Side-chain variants of a minibinder against an Azospirillum response regulator

A protein surface that mixes nonpolar and charged groups poses a double problem: a binder has to shield the nonpolar atoms from water without stranding the charges. The site considered here, on a two-component response regulator from Azospirillum, is of this kind, with a helix rich in isoleucine and methionine beside loops that carry glutamate, lysine and proline. All structures and outcomes are computed, not measured, with effects on binding estimated from predicted complexes.

Target sequence, which may be a single domain of the protein: MDLSATPDRFAIVIDDESIILAGMEIMLDTWGYQVLAAEDVETILAKLPGCPVPNVILSDYRLRDGWSGITAVRAVREACGAAIPAIILTGDTGAELLAAAQADGIRILHKPVQPNDLRRRIDALIAAA

Starting minibinder, 77 residues: SVPRQLEGLIAFLYALRHYSRESPVLYQQVSDLIGYVKRKLNTATRAELYEIAEMVLDLFWKGFAFGQEMKRRRAAQ

In silico complex, binder last:
Amino acid sequence: MDLSATPDRFAIVIDDESIILAGMEIMLDTWGYQVLAAEDVETILAKLPGCPVPNVILSDYRLRDGWSGITAVRAVREACGAAIPAIILTGDTGAELLAAAQADGIRILHKPVQPNDLRRRIDALIAAA
Amino acid sequence: SVPRQLEGLIAFLYALRHYSRESPVLYQQVSDLIGYVKRKLNTATRAELYEIAEMVLDLFWKGFAFGQEMKRRRAAQ
């Protein structure tokens, strides 16, 4: 166990498009993040017991098998017992998404997102936590 | 390591090029970046890695936005 890896930069990434998942993983790794990335929430939940508590959750809104980004964040927070900061990346503008995200303290970021803007927003969110 | 991370970026760029195949401009931009990154593979510094990653991420979002637009047009049929 690397004690310096009580990491301030451990991210969960959930997106059912494999190219987006790969791009996010590479991007975050380059920015110094440890990443646990999966196409479905259940894979994330199965791997969490062996991990430190994540510092941020990044999720697409529309996920497979009846999941949404909102319910995914809830499940990860519940599994970790922590109010982990979260961002949902979406092309949607619906009032239901906005209301649910506000109720759970989840930030929404609309696609497309500039890389430097995304990096700054993730870093700021972790720093404020 | 920097070479391993650059190899990962190259693999991602090949996937992005396939994803961008209906956009000749994006396809060529990604192809050019692949060549550039391959030339840097064993000599790049960490600062150069970060610069390359920013270039890759810019093309990533362009390719992603193009793909989402094509999906939206097909769904509207």

Each step makes a mutation in the template, meaning the best design up to that point, and is compared with it. The first template is the starting minibinder, which the prediction cannot place reliably on the target.

Phe64→Trp, in binder helix 3, sends computed binding sharply up. The complex now has a defined arrangement, in which Trp64 lies against target Ile20 and Lys111 and forms a hydrogen bond to target Glu17. An indole offers more surface than a phenyl ring and adds an NH donor, which plausibly suits a spot where nonpolar and charged residues meet. The variant becomes the template.

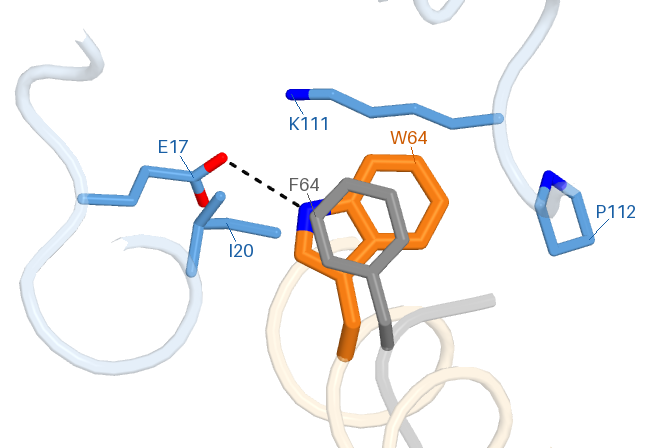
Binder Phe64→Trp, with the old side chain in gray, the new one in orange and target Glu17, Ile20, Lys111 and Pro112 in blue. Here and below, any dashes link polar atoms that lie close in one sampled model; only those that persist from model to model count as bonds in the text.

With Glu54→Leu, also in helix 3, the modelled interaction gets much weaker. Glu54 rests against target Pro115, and the leucine keeps that contact while also reaching target Asn116. These contacts do not explain the loss, but they show that touching more of the target need not help. Glu54 stays.

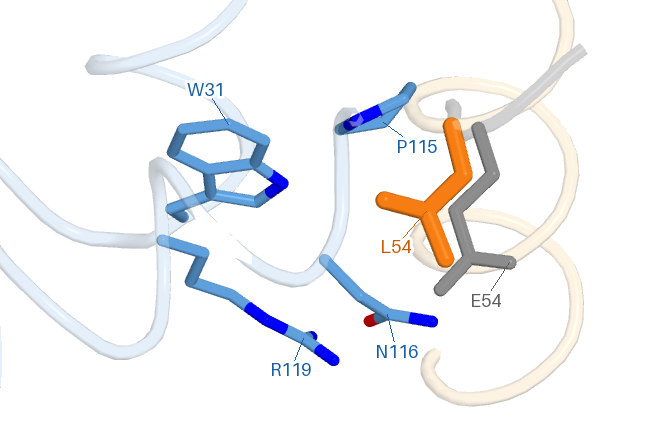
Binder Glu54→Leu beside target Trp31, Pro115, Asn116 and Arg119.

Tyr19→Phe, in binder helix 1, is strongly disfavored by the calculation. Either ring meets target Ile19, and the phenylalanine also contacts target Glu17. Elsewhere, binder Trp64 and Gln68 lose their hydrogen bonds to Glu17, and binder Leu16 parts from Ile19. Removing the hydroxyl appears to disturb the polar arrangement around the target carboxylate, and the tyrosine is retained.

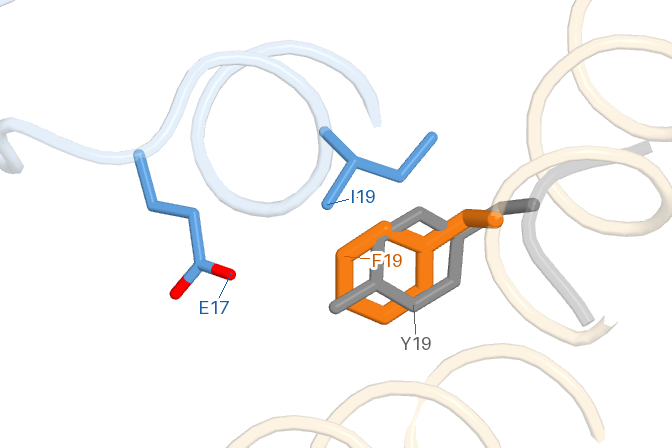
Binder Tyr19→Phe with target Glu17 and Ile19.

Leu9→Asp, in helix 1, lowers computed binding by a large margin. Leu9 makes a nonpolar contact with target Ile26, whereas the aspartate variant has no dependable placement. A likely reason is the cost of taking a short, charged side chain out of water next to an isoleucine that cannot compensate it. The template keeps Leu9.

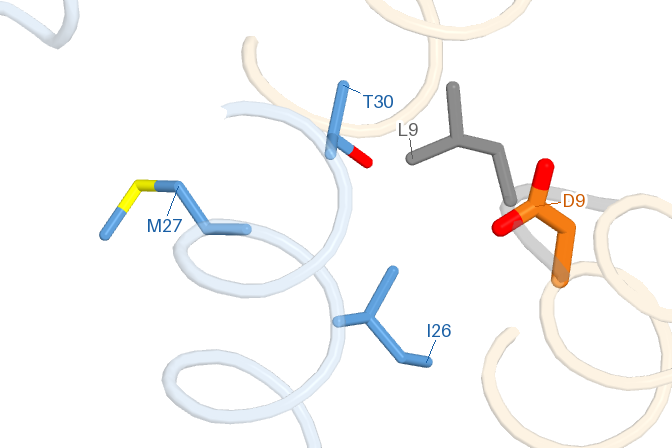
Binder Leu9→Asp near target Ile26, Met27 and Thr30.

The helix 1 mutation Phe12→Trp greatly weakens the modelled interaction. Phe12 lies across Ile19, Ala22, Gly23 and Ile26 of the target helix, where the small alanine and glycine leave a hollow between the isoleucines. With tryptophan, the binder's position becomes uncertain. The hollow may fit a phenyl ring too closely to accept an indole, and Phe12 remains.

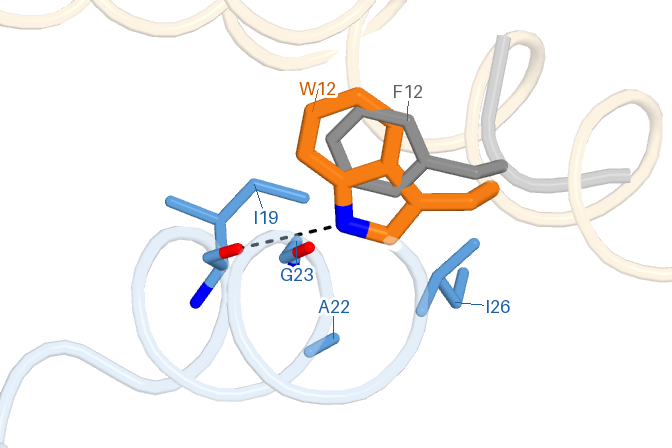
Binder Phe12→Trp with target Ile19, Ala22, Gly23 and Ile26.

Phe60→Tyr, in helix 3, brings computed binding steeply down. Phe60 contacts target Ile19, Ile20, Gly23 and Met24, and no reliable complex is obtained once the hydroxyl is added. None of these residues has a side chain that is a good hydrogen-bond partner, so the hydroxyl probably adds bulk and a cost of burial for little return. The mutation is dropped.

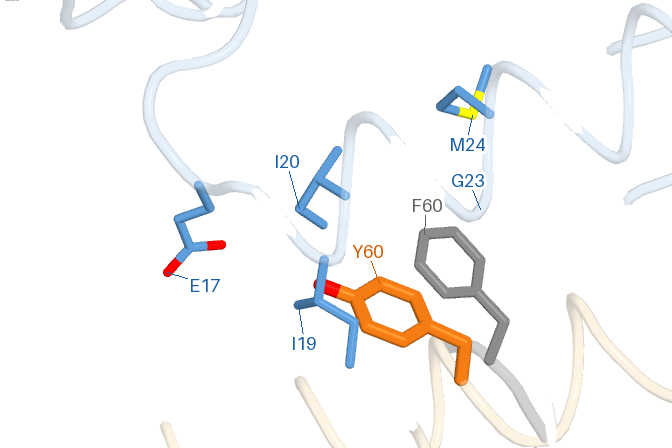
Binder Phe60→Tyr among target Glu17, Ile19, Ile20, Gly23 and Met24.

Leu57→Ile, in helix 3, is favored by the calculation. Leucine touches target Met27, Trp31 and Pro115, while isoleucine exchanges Trp31 for Thr30, and the binder shifts on the target. Binder Trp61 gains contact with target Gln114 and Pro115, and binder Trp64 with target Met24. In return, binder Leu49, Glu54 and Val56 draw away from target Thr30, Pro115 and Met27, respectively. Since the two side chains are isomers, the benefit seems to come from shape and the reseating that follows. Ile57 joins Trp64 in the template.

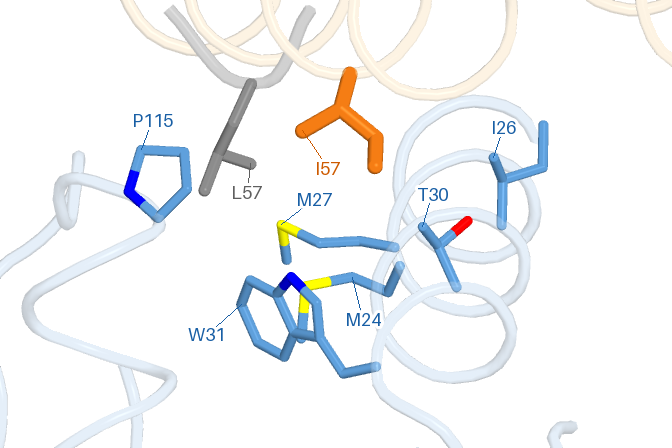
Binder Leu57→Ile with target Met24, Ile26, Met27, Thr30, Trp31 and Pro115.

On this template, Glu54→Ala makes the modelled interaction far weaker. Glu54 now only grazes target Thr30, and the alanine only grazes target Pro115. Nearby, binder Ile57 loses target Thr30, binder Phe60 trades target Met24 for Ile19, and binder Trp61 trades target Gln114 for Lys111. With so little direct contact at stake, the glutamate may act indirectly on how helix 3 sits, though the cause is unclear. It is kept.

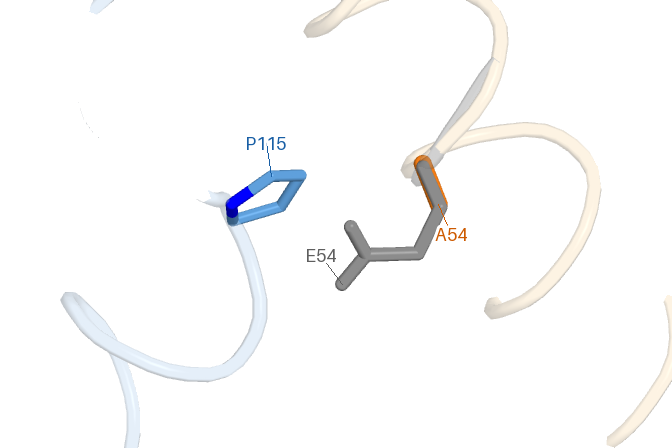
Binder Glu54→Ala near target Pro115, with the old binder laid onto the new pose.

Phe12→Ile causes a large fall in computed binding. The phenyl ring's coverage of target Ile19, Ala22, Gly23 and Ile26 gives way to a complex that cannot be predicted with confidence. Isoleucine is also hydrophobic, so this step and the tryptophan result together suggest that the position needs a flat ring of a particular size. The template is unchanged.

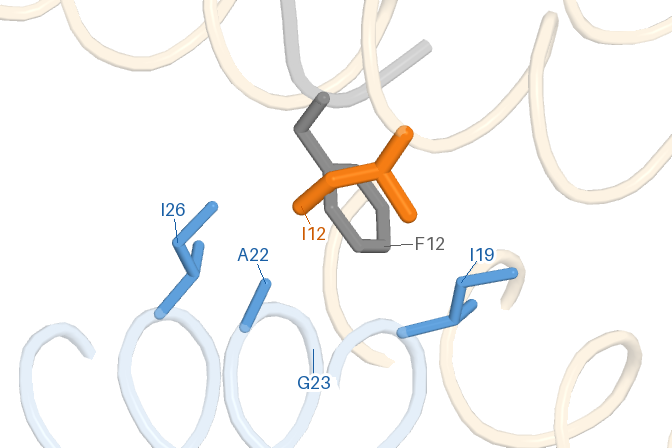
Binder Phe12→Ile opposite target Ile19, Ala22, Gly23 and Ile26.

Phe60→Gln is heavily disfavored in the calculation. In the current template Phe60 sits against target Ile20, Gly23 and Met24, of which glutamine retains only Ile20. Binder Ile57, Trp61 and Trp64 also lose their respective contacts with target Thr30, Gln114 and Met24. A flexible polar amide seems unable to fill this nonpolar patch or to hold its neighbours in place, and Phe60 stays.

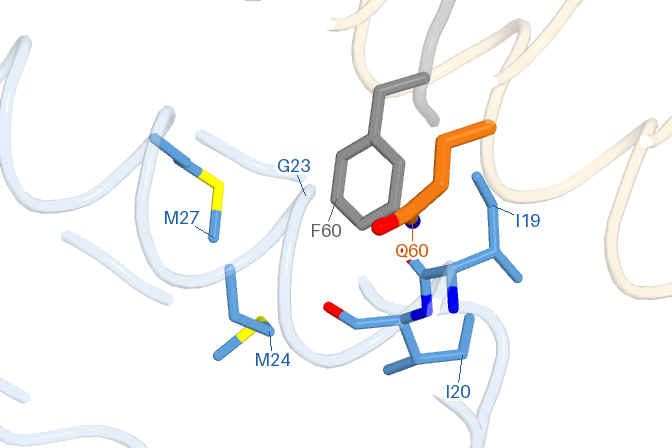
Binder Phe60→Gln with target Ile19, Ile20, Gly23, Met24 and Met27.

After Tyr19→Val, computed binding is much lower. The binder's tyrosine reaches target Ile19, but valine makes no consistent contact with the target. Binder Trp61 also separates from target Gln114, and binder Trp64 from target Leu89. Valine is probably too short to span the gap, and its branching is less suited to a helix. Tyr19 is carried forward.

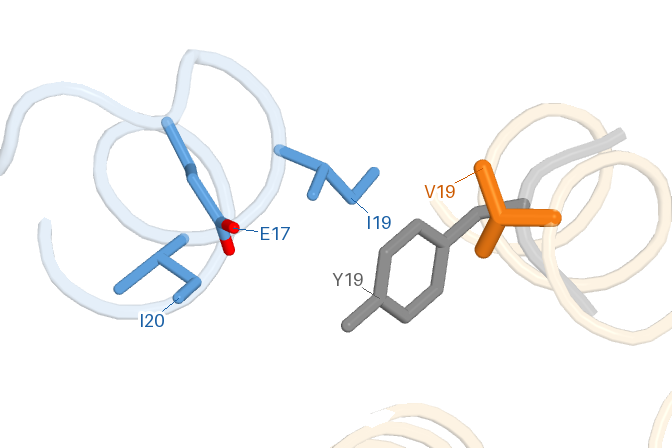
Binder Tyr19→Val near target Glu17, Ile19 and Ile20.

With Gln68→Glu, in helix 3, the modelled interaction gets stronger. Glutamine lies alongside target Lys111; glutamate keeps that contact, adds a salt bridge to the lysine and reaches target Pro112. Binder Trp64 also gains Pro112, while binder Trp61 gives up its contact with target Val113, including a hydrogen bond to the backbone. The new ion pair apparently outweighs both that loss and the like charge of target Glu17 nearby. Glu68 enters the template.

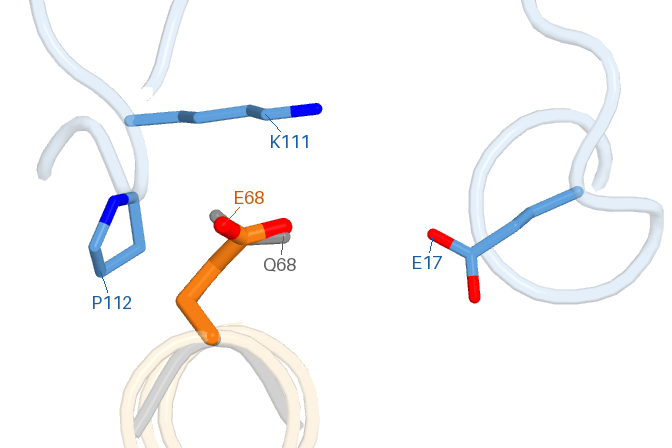
Binder Gln68→Glu with target Glu17, Lys111 and Pro112.

Lys71→His, further along helix 3, leaves computed binding about level. Lys71 forms a salt bridge with target Glu17 but also lies close to the positive charge of target Lys111, and histidine merely brushes Glu17. Losing an attraction and a repulsion together may leave little net effect. The template retains Lys71.

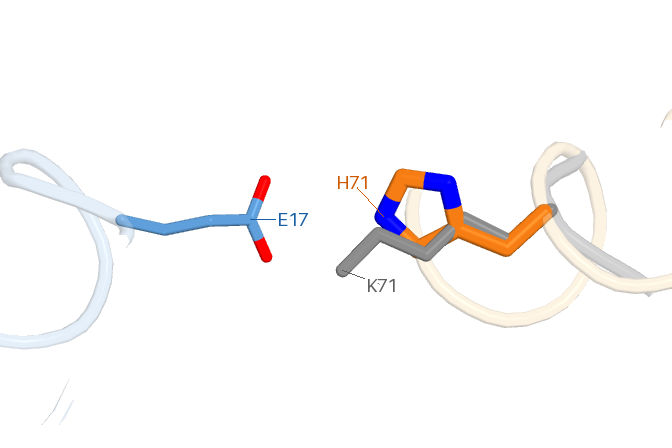
Binder Lys71→His beside target Glu17.

Leu16→Ala, in helix 1, weakens the modelled interaction severely. Leu16 leans on target Ile19, and the alanine variant has no well-defined position on the target. Alanine suits a helix, so the likelier cause is the missing nonpolar bulk between binder Phe12 and Tyr19, which contact the same isoleucine. Leu16 remains.

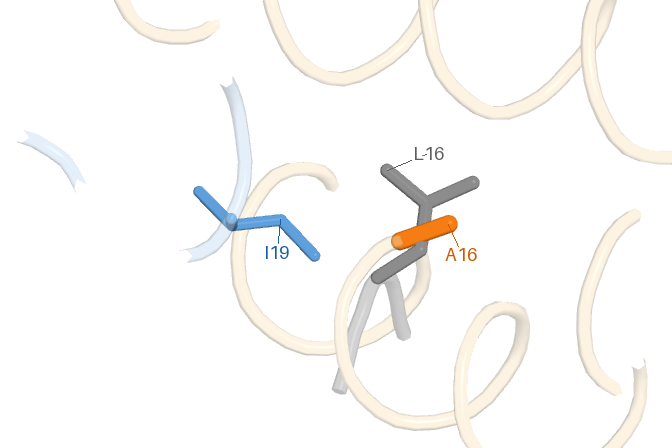
Binder Leu16→Ala near target Ile19, with the variant laid onto the earlier design's pose.

Leu9→Tyr is neither favored nor disfavored by the calculation. Tyrosine contacts target Ile26 as leucine does, and binder Tyr19 gains a contact with target Ile20. Set beside the aspartate result, this suggests that position 9 accepts different shapes provided they present nonpolar surface to Ile26. Leucine stays in the template.

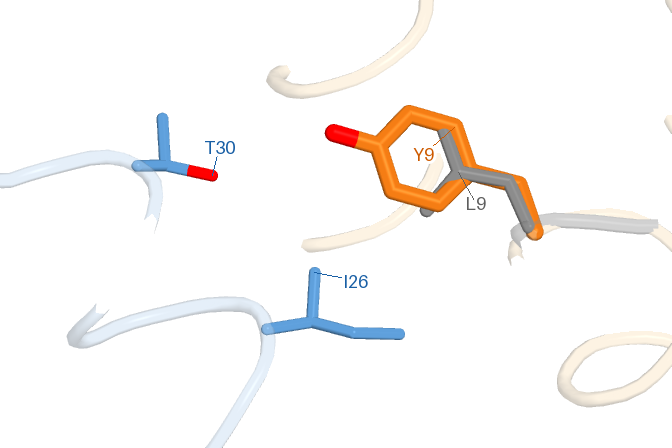
Binder Leu9→Tyr with target Ile26 and Thr30.

For Ala65→Arg, in helix 3, the modelled interaction holds roughly steady. Both side chains touch target Pro112, and the arginine forms no salt bridge with the target. Presumably the base of the side chain supplies the contact while the charged end remains in water. The mutation is not adopted.

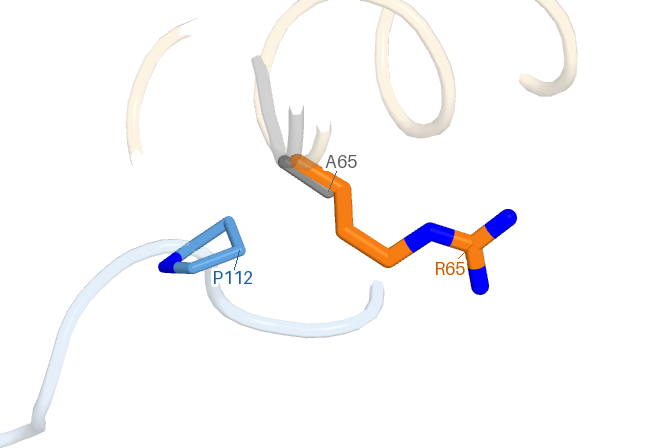
Binder Ala65→Arg next to target Pro112.

Phe60→Tyr, now made alongside Ile57 and Glu68, drives computed binding far down. The tyrosine keeps the phenylalanine's contacts with target Ile20, Gly23 and Met27 and adds a hydrogen bond to the backbone of Ile20. However, binder Trp64 loses target Leu89, and the salt bridge between binder Glu68 and target Lys111 breaks. Accommodating the hydroxyl seems to cost more across the interface than its hydrogen bond returns, and Phe60 is retained.

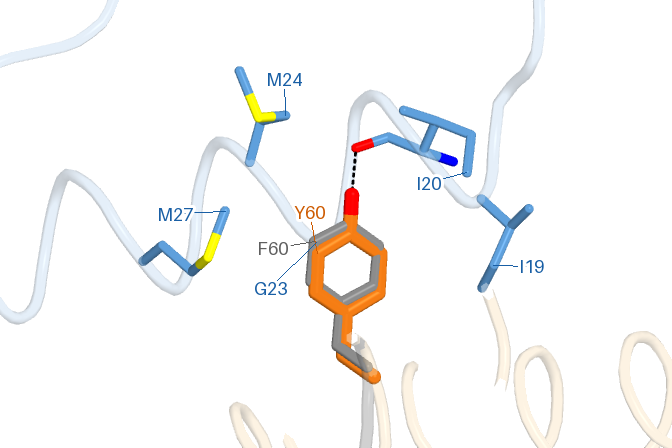
Binder Phe60→Tyr among target Ile19, Ile20, Gly23, Met24 and Met27.

Tyr50→Ser, in helix 3, has little effect on computed binding. Tyr50 makes only a glancing contact with target Thr30, and serine has no persistent partner on the target. The ring appears to lie at the margin of the interface, where it contributes little. The template keeps Tyr50.

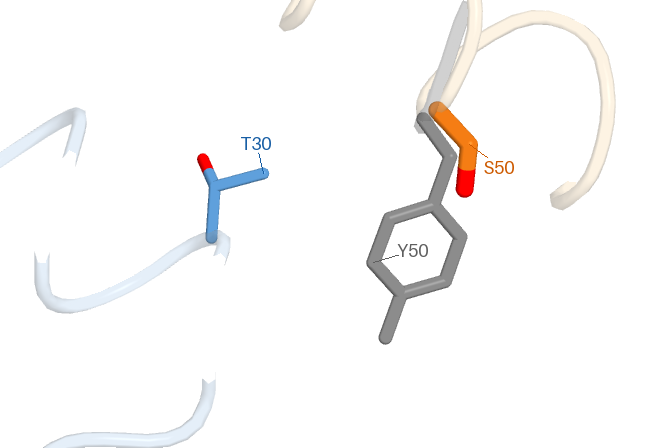
Binder Tyr50→Ser near target Thr30.

The best design of the series carries Leu57→Ile + Phe64→Trp + Gln68→Glu. Its computed binding is far above that of the starting minibinder, and its interface is predicted with confidence.

Final sequence: SVPRQLEGLIAFLYALRHYSRESPVLYQQVSDLIGYVKRKLNTATRAELYEIAEMVIDLFWKGWAFGEEMKRRRAAQ

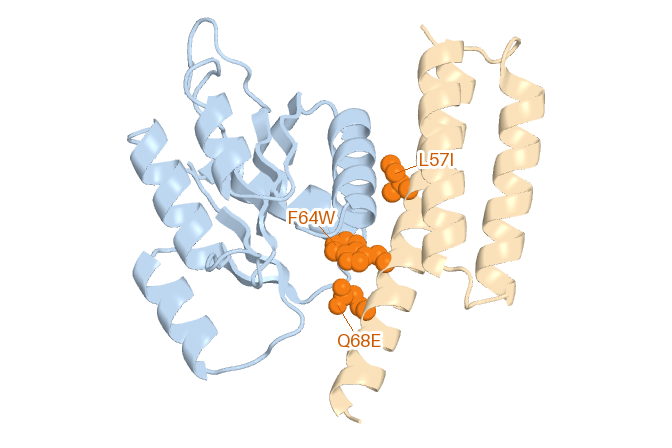
The whole final complex, with the target in pale blue, the binder in pale orange and the side chains that differ from the start as orange spheres.

The predictions favor a binder that covers the target's nonpolar helix with closely fitted side chains from helices 1 and 3. Phenylalanine is preferred at binder positions 12 and 60, both next to target Gly23. Binder Leu16 and Tyr19 supply the reach needed at target Ile19, and either leucine or tyrosine at position 9 covers target Ile26. Isoleucine is preferred to leucine at position 57, in an arrangement that brings binder Trp61 against target Gln114 and Pro115.

Where the target helix meets the loops, the calculation favors tryptophan at binder position 64, spanning target Ile20, Met24, Leu89, Lys111 and Pro112, and glutamate at position 68, paired with Lys111. It also prefers glutamate to leucine or alanine at binder position 54, for reasons the contacts leave open. Binder positions 50, 65 and 71 tolerate the replacement tried at each.

The predictions argue against a larger, aliphatic or more polar substitute where one was tried for the two phenylalanines, against shortening binder Leu16 or Tyr19, against removing the Tyr19 hydroxyl, and against an aspartate facing target Ile26. An added contact or hydrogen bond is not enough on its own to raise computed binding, so each mutation is best judged by what happens across the whole interface.